A binder to this site on a DEAD/DEAH box helicase from Enterobacterales had to satisfy the backbone hydrogen-bonding groups of exposed β-strands while fitting its side chains against a largely hydrophobic surface bordered by lysine and arginine.

Target sequence: MDNIFDYTFEAYQKCAHQLIIDEPVGRDLLIQLIENKDKYSRELDHVLADLIESAGFYPYLLKERLHISSSAQKIRFENNRSLNIEGKVFHDEQKYLLDLINSNKNVIASAPTSFGKSLLIEEIVASMKYKNILIIQPTLALLDETRKKLSRYLDKYK

Starting design: DDELEEAVREAFRENDDPDEAARESMRLAEKIFPGSLIIVFVDPDEGADPDGVAVRLREKADPN

In silico complex, binder last:
Amino acid sequence: MDNIFDYTFEAYQKCAHQLIIDEPVGRDLLIQLIENKDKYSRELDHVLADLIESAGFYPYLLKERLHISSSAQKIRFENNRSLNIEGKVFHDEQKYLLDLINSNKNVIASAPTSFGKSLLIEEIVASMKYKNILIIQPTLALLDETRKKLSRYLDKYK
Amino acid sequence: DDELEEAVREAFRENDDPDEAARESMRLAEKIFPGSLIIVFVDPDEGADPDGVAVRLREKADPN
Repeated sequence: MDNIFDYTFEAYQKCAHQLIIDEPVGRDLLIQLIENKDKYSRELDHVLADLIESAGFYPYLLKERLHISSSAQKIRFENNRSLNIEGKVFHDEQKYLLDLINSNKNVIASAPTSFGKSLLIEEIVASMKYKNILIIQPTLALLDETRKKLSRYLDKYK
Repeated sequence: DDELEEAVREAFRENDDPDEAARESMRLAEKIFPGSLIIVFVDPDEGADPDGVAVRLREKADPN
């Protein structure tokens, strides 16, 4: 072990504590823990999965091939799973926006490029819930990516 | 569709504040396409490019 104090259960405990008292610091620490997952004992992977779930970082559970074991955690994970796109799950901010849209509200979203706007749009189109969907985006490059993803649902829309 | 796209571009040209341009675009879209789901994305880290703004309309297939 390179550093017993940096790669032990106490590092996960510190992360959990910071997520409660200073969420931005806790999230930054959690990202560092995810990036260094391989330096920790694999027996601690379930603790990391619990931290990821508690922070609402559900895509990292899939990306890092971690699983959660409690029934309540599994229910919360399934609440963020895409209903219409196989094998995809939304983070909490995407889920919040999707819930607003599903309550039939027009939305202005201030979201950086890394937010995953294309996946959200793909889910809305795939749901077939809306007769007409009008999407206004700031750049042609983002729209081209969205068009490519939507093409597999073309037979569901005219 | 092209008419709304040009109106949205003009809104982003006339407003330095991307949030105000997005609100104007929403209002224009609601007027032209009432009853549609309208989604406007604004990237807070990038300025909107009026010439690069694109508008897409998707219609659900007629069940008949």

The 64-residue minibinder began with its first strand between the target strands bearing Val107 and Leu134, its second running alongside Ile133 to Gln137, and two helices resting against the sheet. Below, residues numbered above 100 belong to the target and all others to the binder. All structures and outcomes were computed, and none was confirmed by experiment.

## Step 1: position 44

Once Pro44 was changed to Gly, the predicted interaction was undermined. Proline had rested against Ala111 and Pro112 just beyond the first strand, whereas the variant could not be placed reliably. Glycine probably cost both this packing and the loop's rigidity.

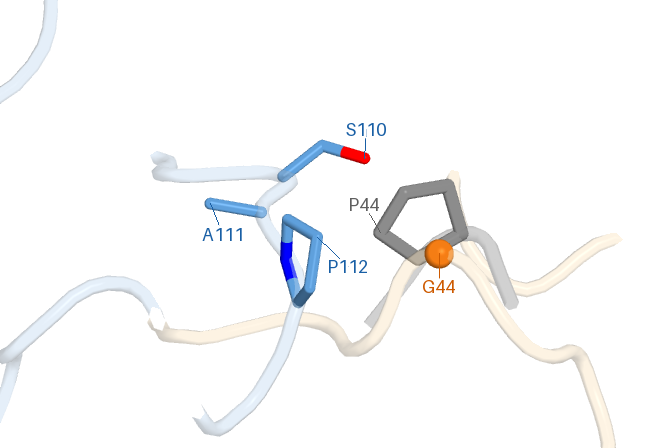
Pro44 to Gly near Ser110, Ala111 and Pro112, with the old side chain gray, the new orange and target residues blue. These views use one predicted model apiece and draw its polar contacts as dashes; a bond that most other predictions lack is treated as absent in the text.

## Step 2: positions 29 and 57

The variant combining Ala29 to Ile with Leu57 to Ile was a weaker predicted binder than the running best. Ala29, in the second helix, had grazed Leu134 and Ile136, and Leu57, in the second strand, had packed against Leu134. β-Branching may have fitted poorly at either site, but no dependable pose emerged to show this.

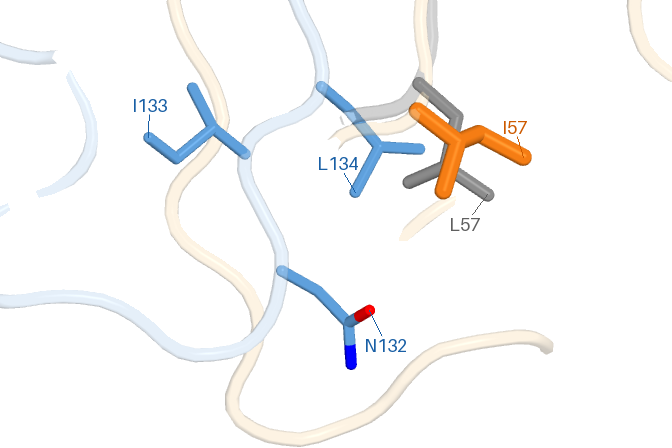
Leu57 to Ile beside Asn132, Ile133 and Leu134.

## Step 3: positions 43 and 53

Asp43 to Phe with Val53 to Gln impaired modelled binding. Val53 had made little contact, while the loop residue Asp43 had touched Pro112 and hydrogen-bonded to Thr113. Phenylalanine lacks the carboxylate for such bonding, a plausible cause, although the variant's placement was uncertain.

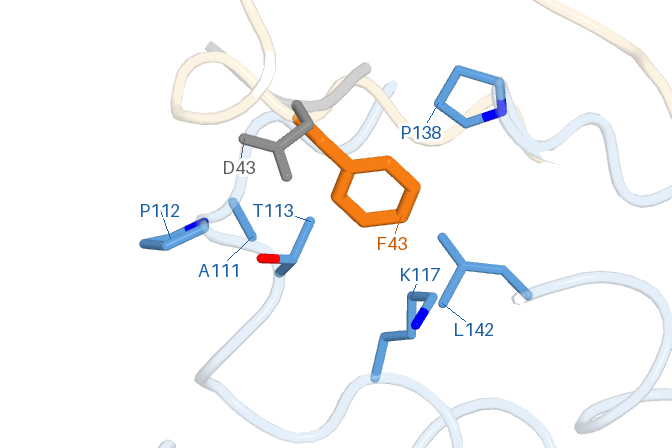
Asp43 to Phe near Pro112, Thr113 and Lys117.

## Step 4: position 37

Leu37 to His was a loss for predicted binding, and left no trustworthy pose. Leucine, opening the first strand, had packed against Ile101 and Tyr130 while its backbone paired with Asn132 and Leu134. A polar imidazole presumably suited these hydrophobic neighbours less well.

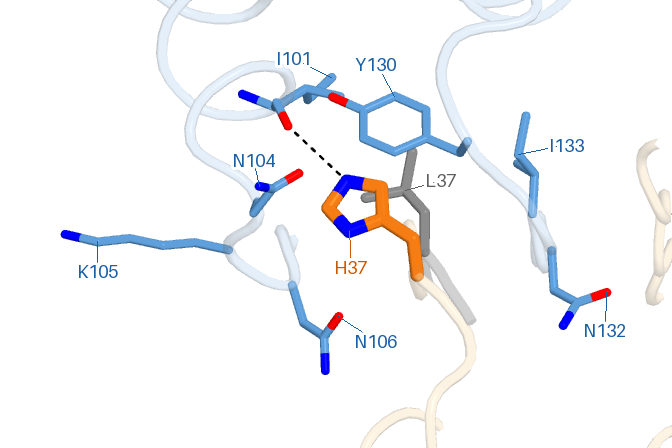
Leu37 to His near Ile101, Tyr130 and Asn132.

## Step 5: positions 46 and 54

The variant carrying Glu46 to Arg and Ala54 to Gly was expected to bind less strongly. The loop residue Glu46 had been peripheral, but Ala54 had paired with Gln137 and touched Leu143. Glycine may have loosened the second strand, though without a reliable pose the charge reversal remained an equally open explanation.

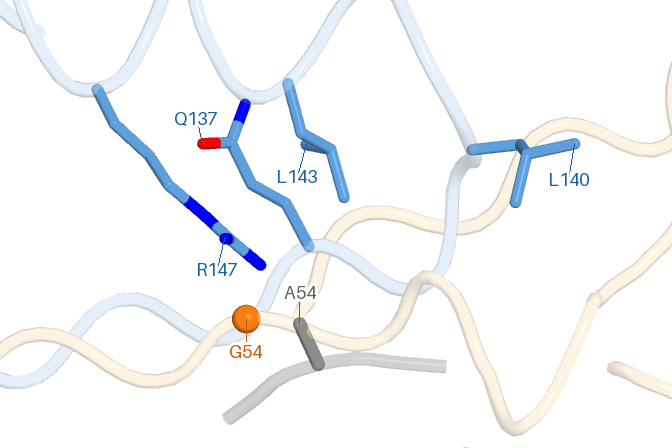
Ala54 to Gly near Gln137, Leu140 and Leu143.

## Step 6: position 59

With Glu59 changed to Arg, the predicted interaction was strengthened, and the variant became the running best. Glutamate, just past the second strand, had only paired its backbone with Lys158. Arginine hydrogen-bonded to the backbones of Met128 and Lys131 and packed against both residues and Tyr157, largely assuming the former role of Lys60.

Val53 likewise took over from Ala54 at Gln137 and Leu143, suggesting that the strand had slipped by one residue. This new register, which set Val55 against Leu143, may have mattered as much as the arginine's own contacts.

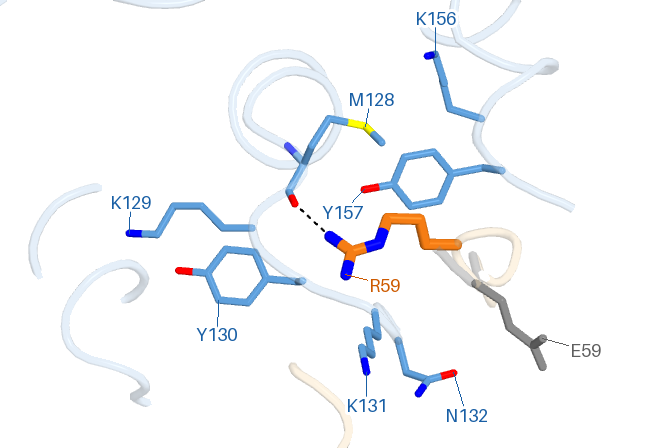
Glu59 to Arg among Met128, Lys131 and Tyr157.

## Step 7: positions 41 and 55

Against the running best, the variant with Phe41 to Ala and Val55 to Leu was a far stronger predicted binder, and both substitutions were carried forward. In the first strand, alanine gave up the ring's contacts with Ala109, Ile121 and Ile135 but still touched Lys117 and paired with Ile136. Leu55 retained Leu143 and added packing against Ile135.

Elsewhere, Ile39 reached Ile124, and Asp19 and Val42 engaged Ser110. Removing the ring may have let the sheet settle while leucine filled adjacent space, but the two contributions could not be separated.

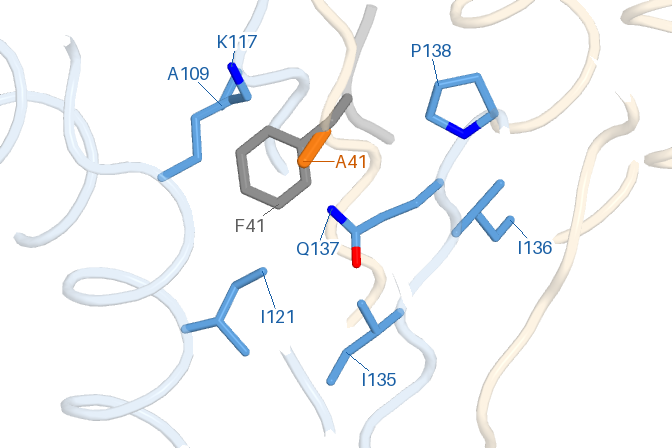
Phe41 to Ala near Lys117, Ile121 and Ile135.

## Step 8: positions 33 and 36

Phe33 to Val with Ser36 to Ala improved modelled binding, and both were retained. In the loop before the first strand, valine gave up a marginal contact with Leu134, and alanine lay against Asn132 as serine had. The contacts did not explain the gain.

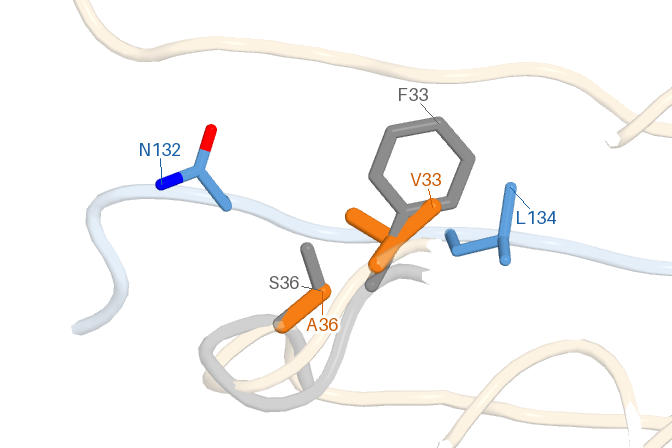
Ser36 to Ala and Phe33 to Val near Asn132 and Leu134.

## Step 9: positions 39 and 59

Ile39 to Tyr with Arg59 to Trp was a loss for predicted binding. Tyrosine kept isoleucine's contacts with Ile101, Val107 and Ile124, added Ala109, Leu120 and Ile121, and hydrogen-bonded to the Lys117 backbone. Tryptophan exchanged Met128 for Tyr130, while Val42 lost Pro138 and Leu57 lost Val125. Despite its added contacts, the aromatic pair may have displaced neighbouring packing.

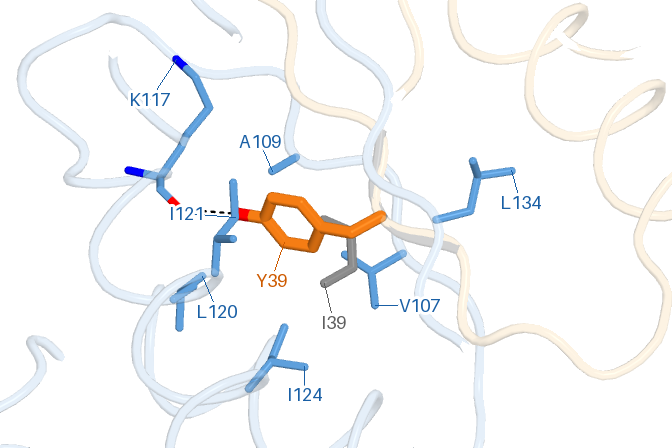
Ile39 to Tyr among Val107, Lys117, Ile121 and Ile124.

## Step 10: positions 46 and 55

The variant with Glu46 to Asn and Leu55 to Pro was expected to bind far less strongly, and its position was unresolved. Glu46 had no persistent contact, whereas Leu55 had packed against Ile135 and Leu143 and paired with the Ile135 backbone. Proline, which has no amide hydrogen to donate, was the likelier cause.

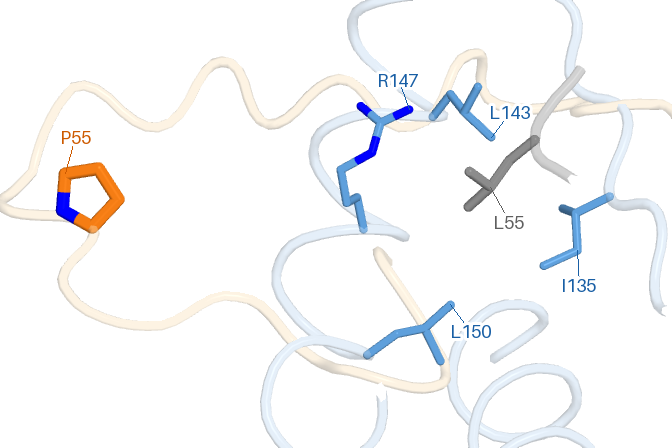
Leu55 to Pro, laid onto the earlier design's pose, near Ile135 and Leu143.

## Step 11: position 29

After Ala29 was changed to Met, the predicted interaction remained about that of the running best, and the substitution was not kept. Methionine packed against Leu134 and Ile136, which alanine had only brushed, but Val40 lost Ile108. The flexible chain seemed to be accommodated without net benefit.

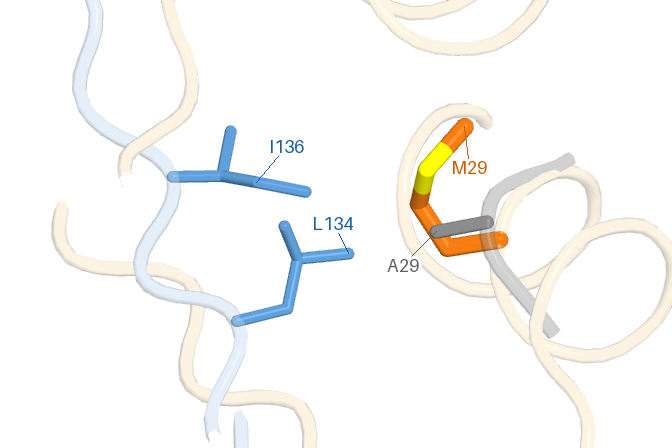
Ala29 to Met beside Leu134 and Ile136.

## Step 12: position 4

The Leu4 to Asp variant was a far weaker predicted binder than the running best. Leucine, in the first helix, had covered Leu134; aspartate made no lasting target contact, and Val42 lost Pro138. A short, charged side chain probably could not maintain the hydrophobic packing between helix and sheet.

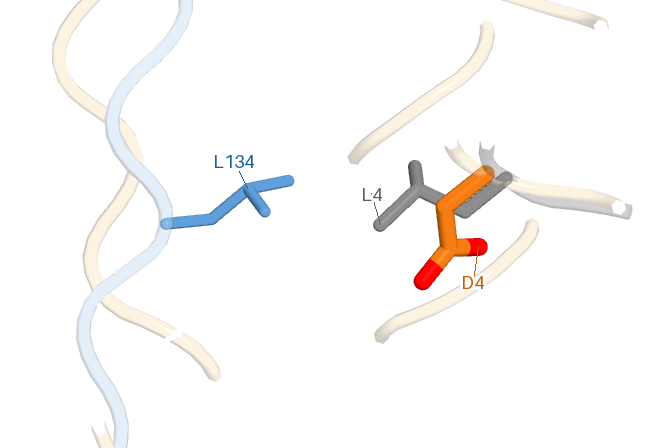
Leu4 to Asp near Leu134.

## Step 13: positions 57 and 58

Leu57 to Phe with Arg58 to Gly severely impaired modelled binding. Backbone pairing with Ile133 and Lys158 survived, and phenylalanine still touched Leu154 and Tyr157. However, it traded Val125 for Ile135 and Leu150, and Leu55 lost its packing against Ile135. The ring may have crowded Leu55, or glycine may have weakened the strand's end.

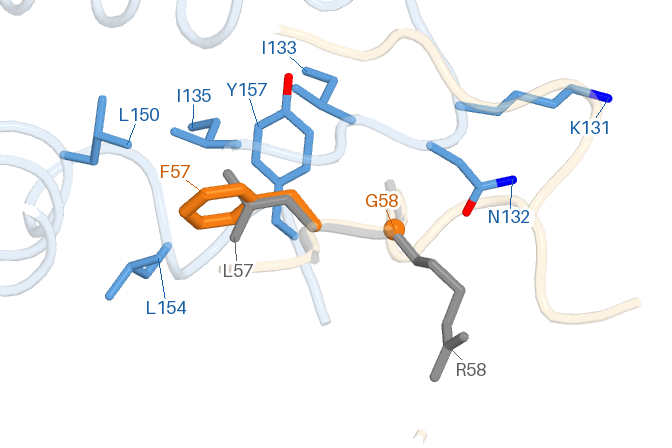
Leu57 to Phe and Arg58 to Gly near Ile135, Leu150, Leu154 and Tyr157.

## Step 14: positions 53 and 56

Val53 to Ile with Arg56 to Tyr was a large loss for predicted binding. Isoleucine kept Leu140 and Leu143 but lost Thr139, while tyrosine packed against Asn132, Ile133 and Leu134, which arginine had scarcely reached. Pro50 and Asp51 both released Pro138, and Phe12 left Ile136, suggesting that the added bulk had shifted the loop preceding the second strand.

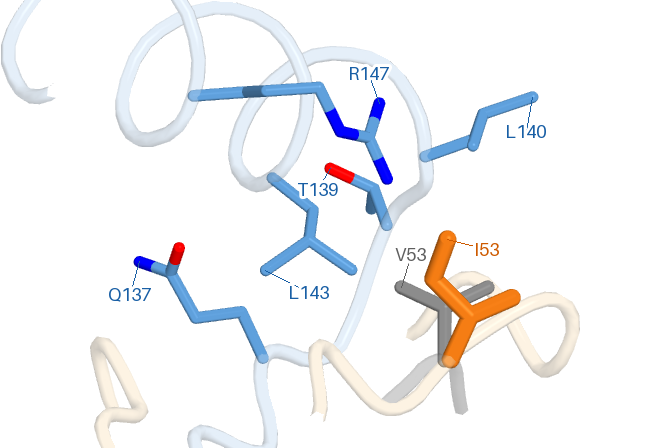
Val53 to Ile near Thr139, Leu140 and Leu143.

## Step 15: positions 4 and 26

The variant with Leu4 to Phe and Met26 to Ile was expected to bind much less strongly. Phenylalanine still touched Leu134. Methionine had extended from the second helix across Asn106, Val107 and Ile108, but isoleucine reached only Ile108, and Ile39 lost Val107. Either the shorter reach at position 26 or the larger ring at position 4 could have been responsible.

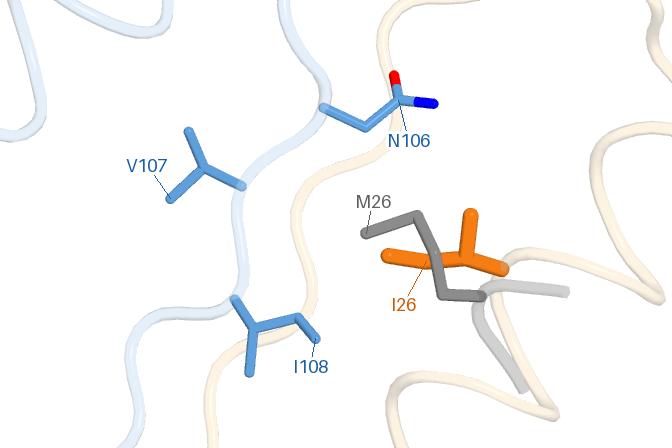
Met26 to Ile beside Asn106, Val107 and Ile108.

## Step 16: positions 38 and 54

Once Ile38 was changed to Glu and Ala54 to Met, the predicted interaction was severely undermined, and no credible pose remained. Ala54 had by then only slight contact, but Ile38 had packed against Asn106 and Leu134 and paired with Val107. Burying a carboxylate there was probably costly, although methionine may have contributed.

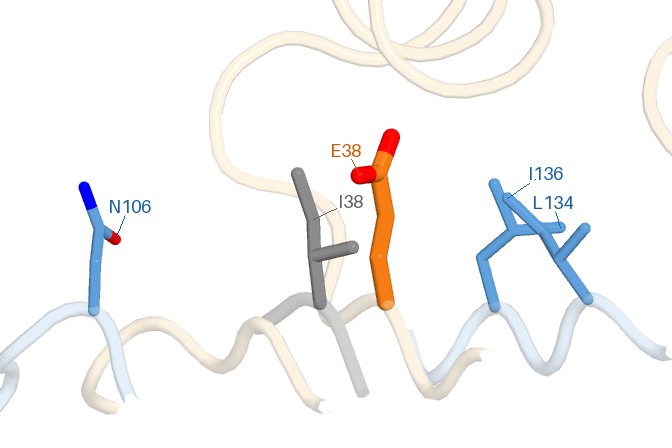
Ile38 to Glu near Asn106, Leu134 and Ile136.

## Step 17: positions 12 and 42

The variant with Phe12 to Met and Val42 to Asp was a far weaker predicted binder than the running best. In the first helix, methionine kept Pro138 but lost Ile136. Aspartate preserved valine's contacts and added a backbone hydrogen bond to Lys117, yet Asp19 and Pro44 lost Ser110. Reduced hydrophobic cover and a charge beside Pro138 were both plausible causes.

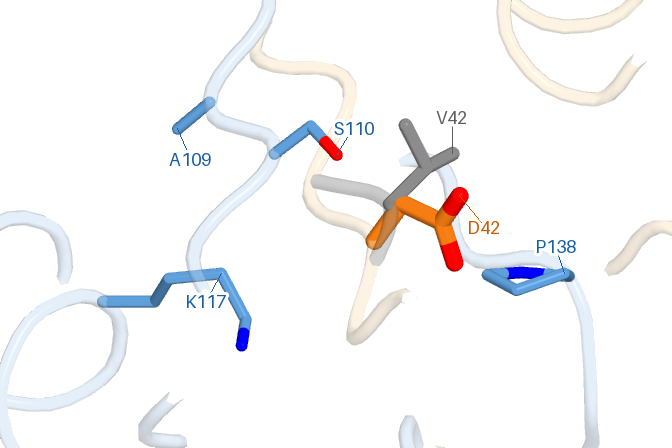
Val42 to Asp near Ala109, Ser110, Lys117 and Pro138.

## What the target favored

The best design overall emerged at step 8 and carried Phe33 to Val, Ser36 to Ala, Phe41 to Ala, Val55 to Leu and Glu59 to Arg. Its interface was modelled with confidence, and it was predicted to bind far more strongly than the starting design.

Final design: DDELEEAVREAFRENDDPDEAARESMRLAEKIVPGALIIVAVDPDEGADPDGVALRLRRKADPN

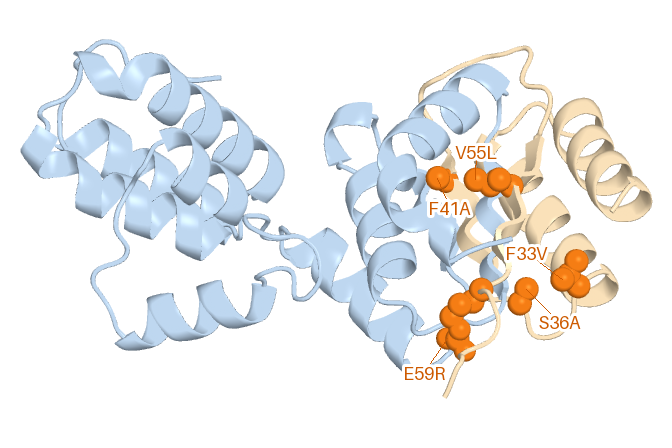
The final complex, with the target pale blue, the binder pale orange and side chains differing from the start as orange spheres.

The predictions favored a binder that completed the target's sheet, with residues 37 to 42 paired on both sides and Val53, Leu55 and Leu57 paired with Gln137, Ile135 and Ile133. Single substitutions supported leucine at positions 4 and 37, proline at 44 and arginine at 59. Paired substitutions, less decisively, favored aliphatic side chains at 38, 39, 42, 53 and 57, alanine at 41 together with leucine at 55, and valine at 33 together with alanine at 36. They also argued for keeping Phe12 and Met26 over the sheet and Asp43 beside Thr113.

The features to avoid were polar or charged groups against hydrophobic target residues, proline or glycine within the paired strands, and extra bulk at positions already filled. Additional contacts at one residue did not ensure stronger predicted binding, particularly when packing elsewhere was lost.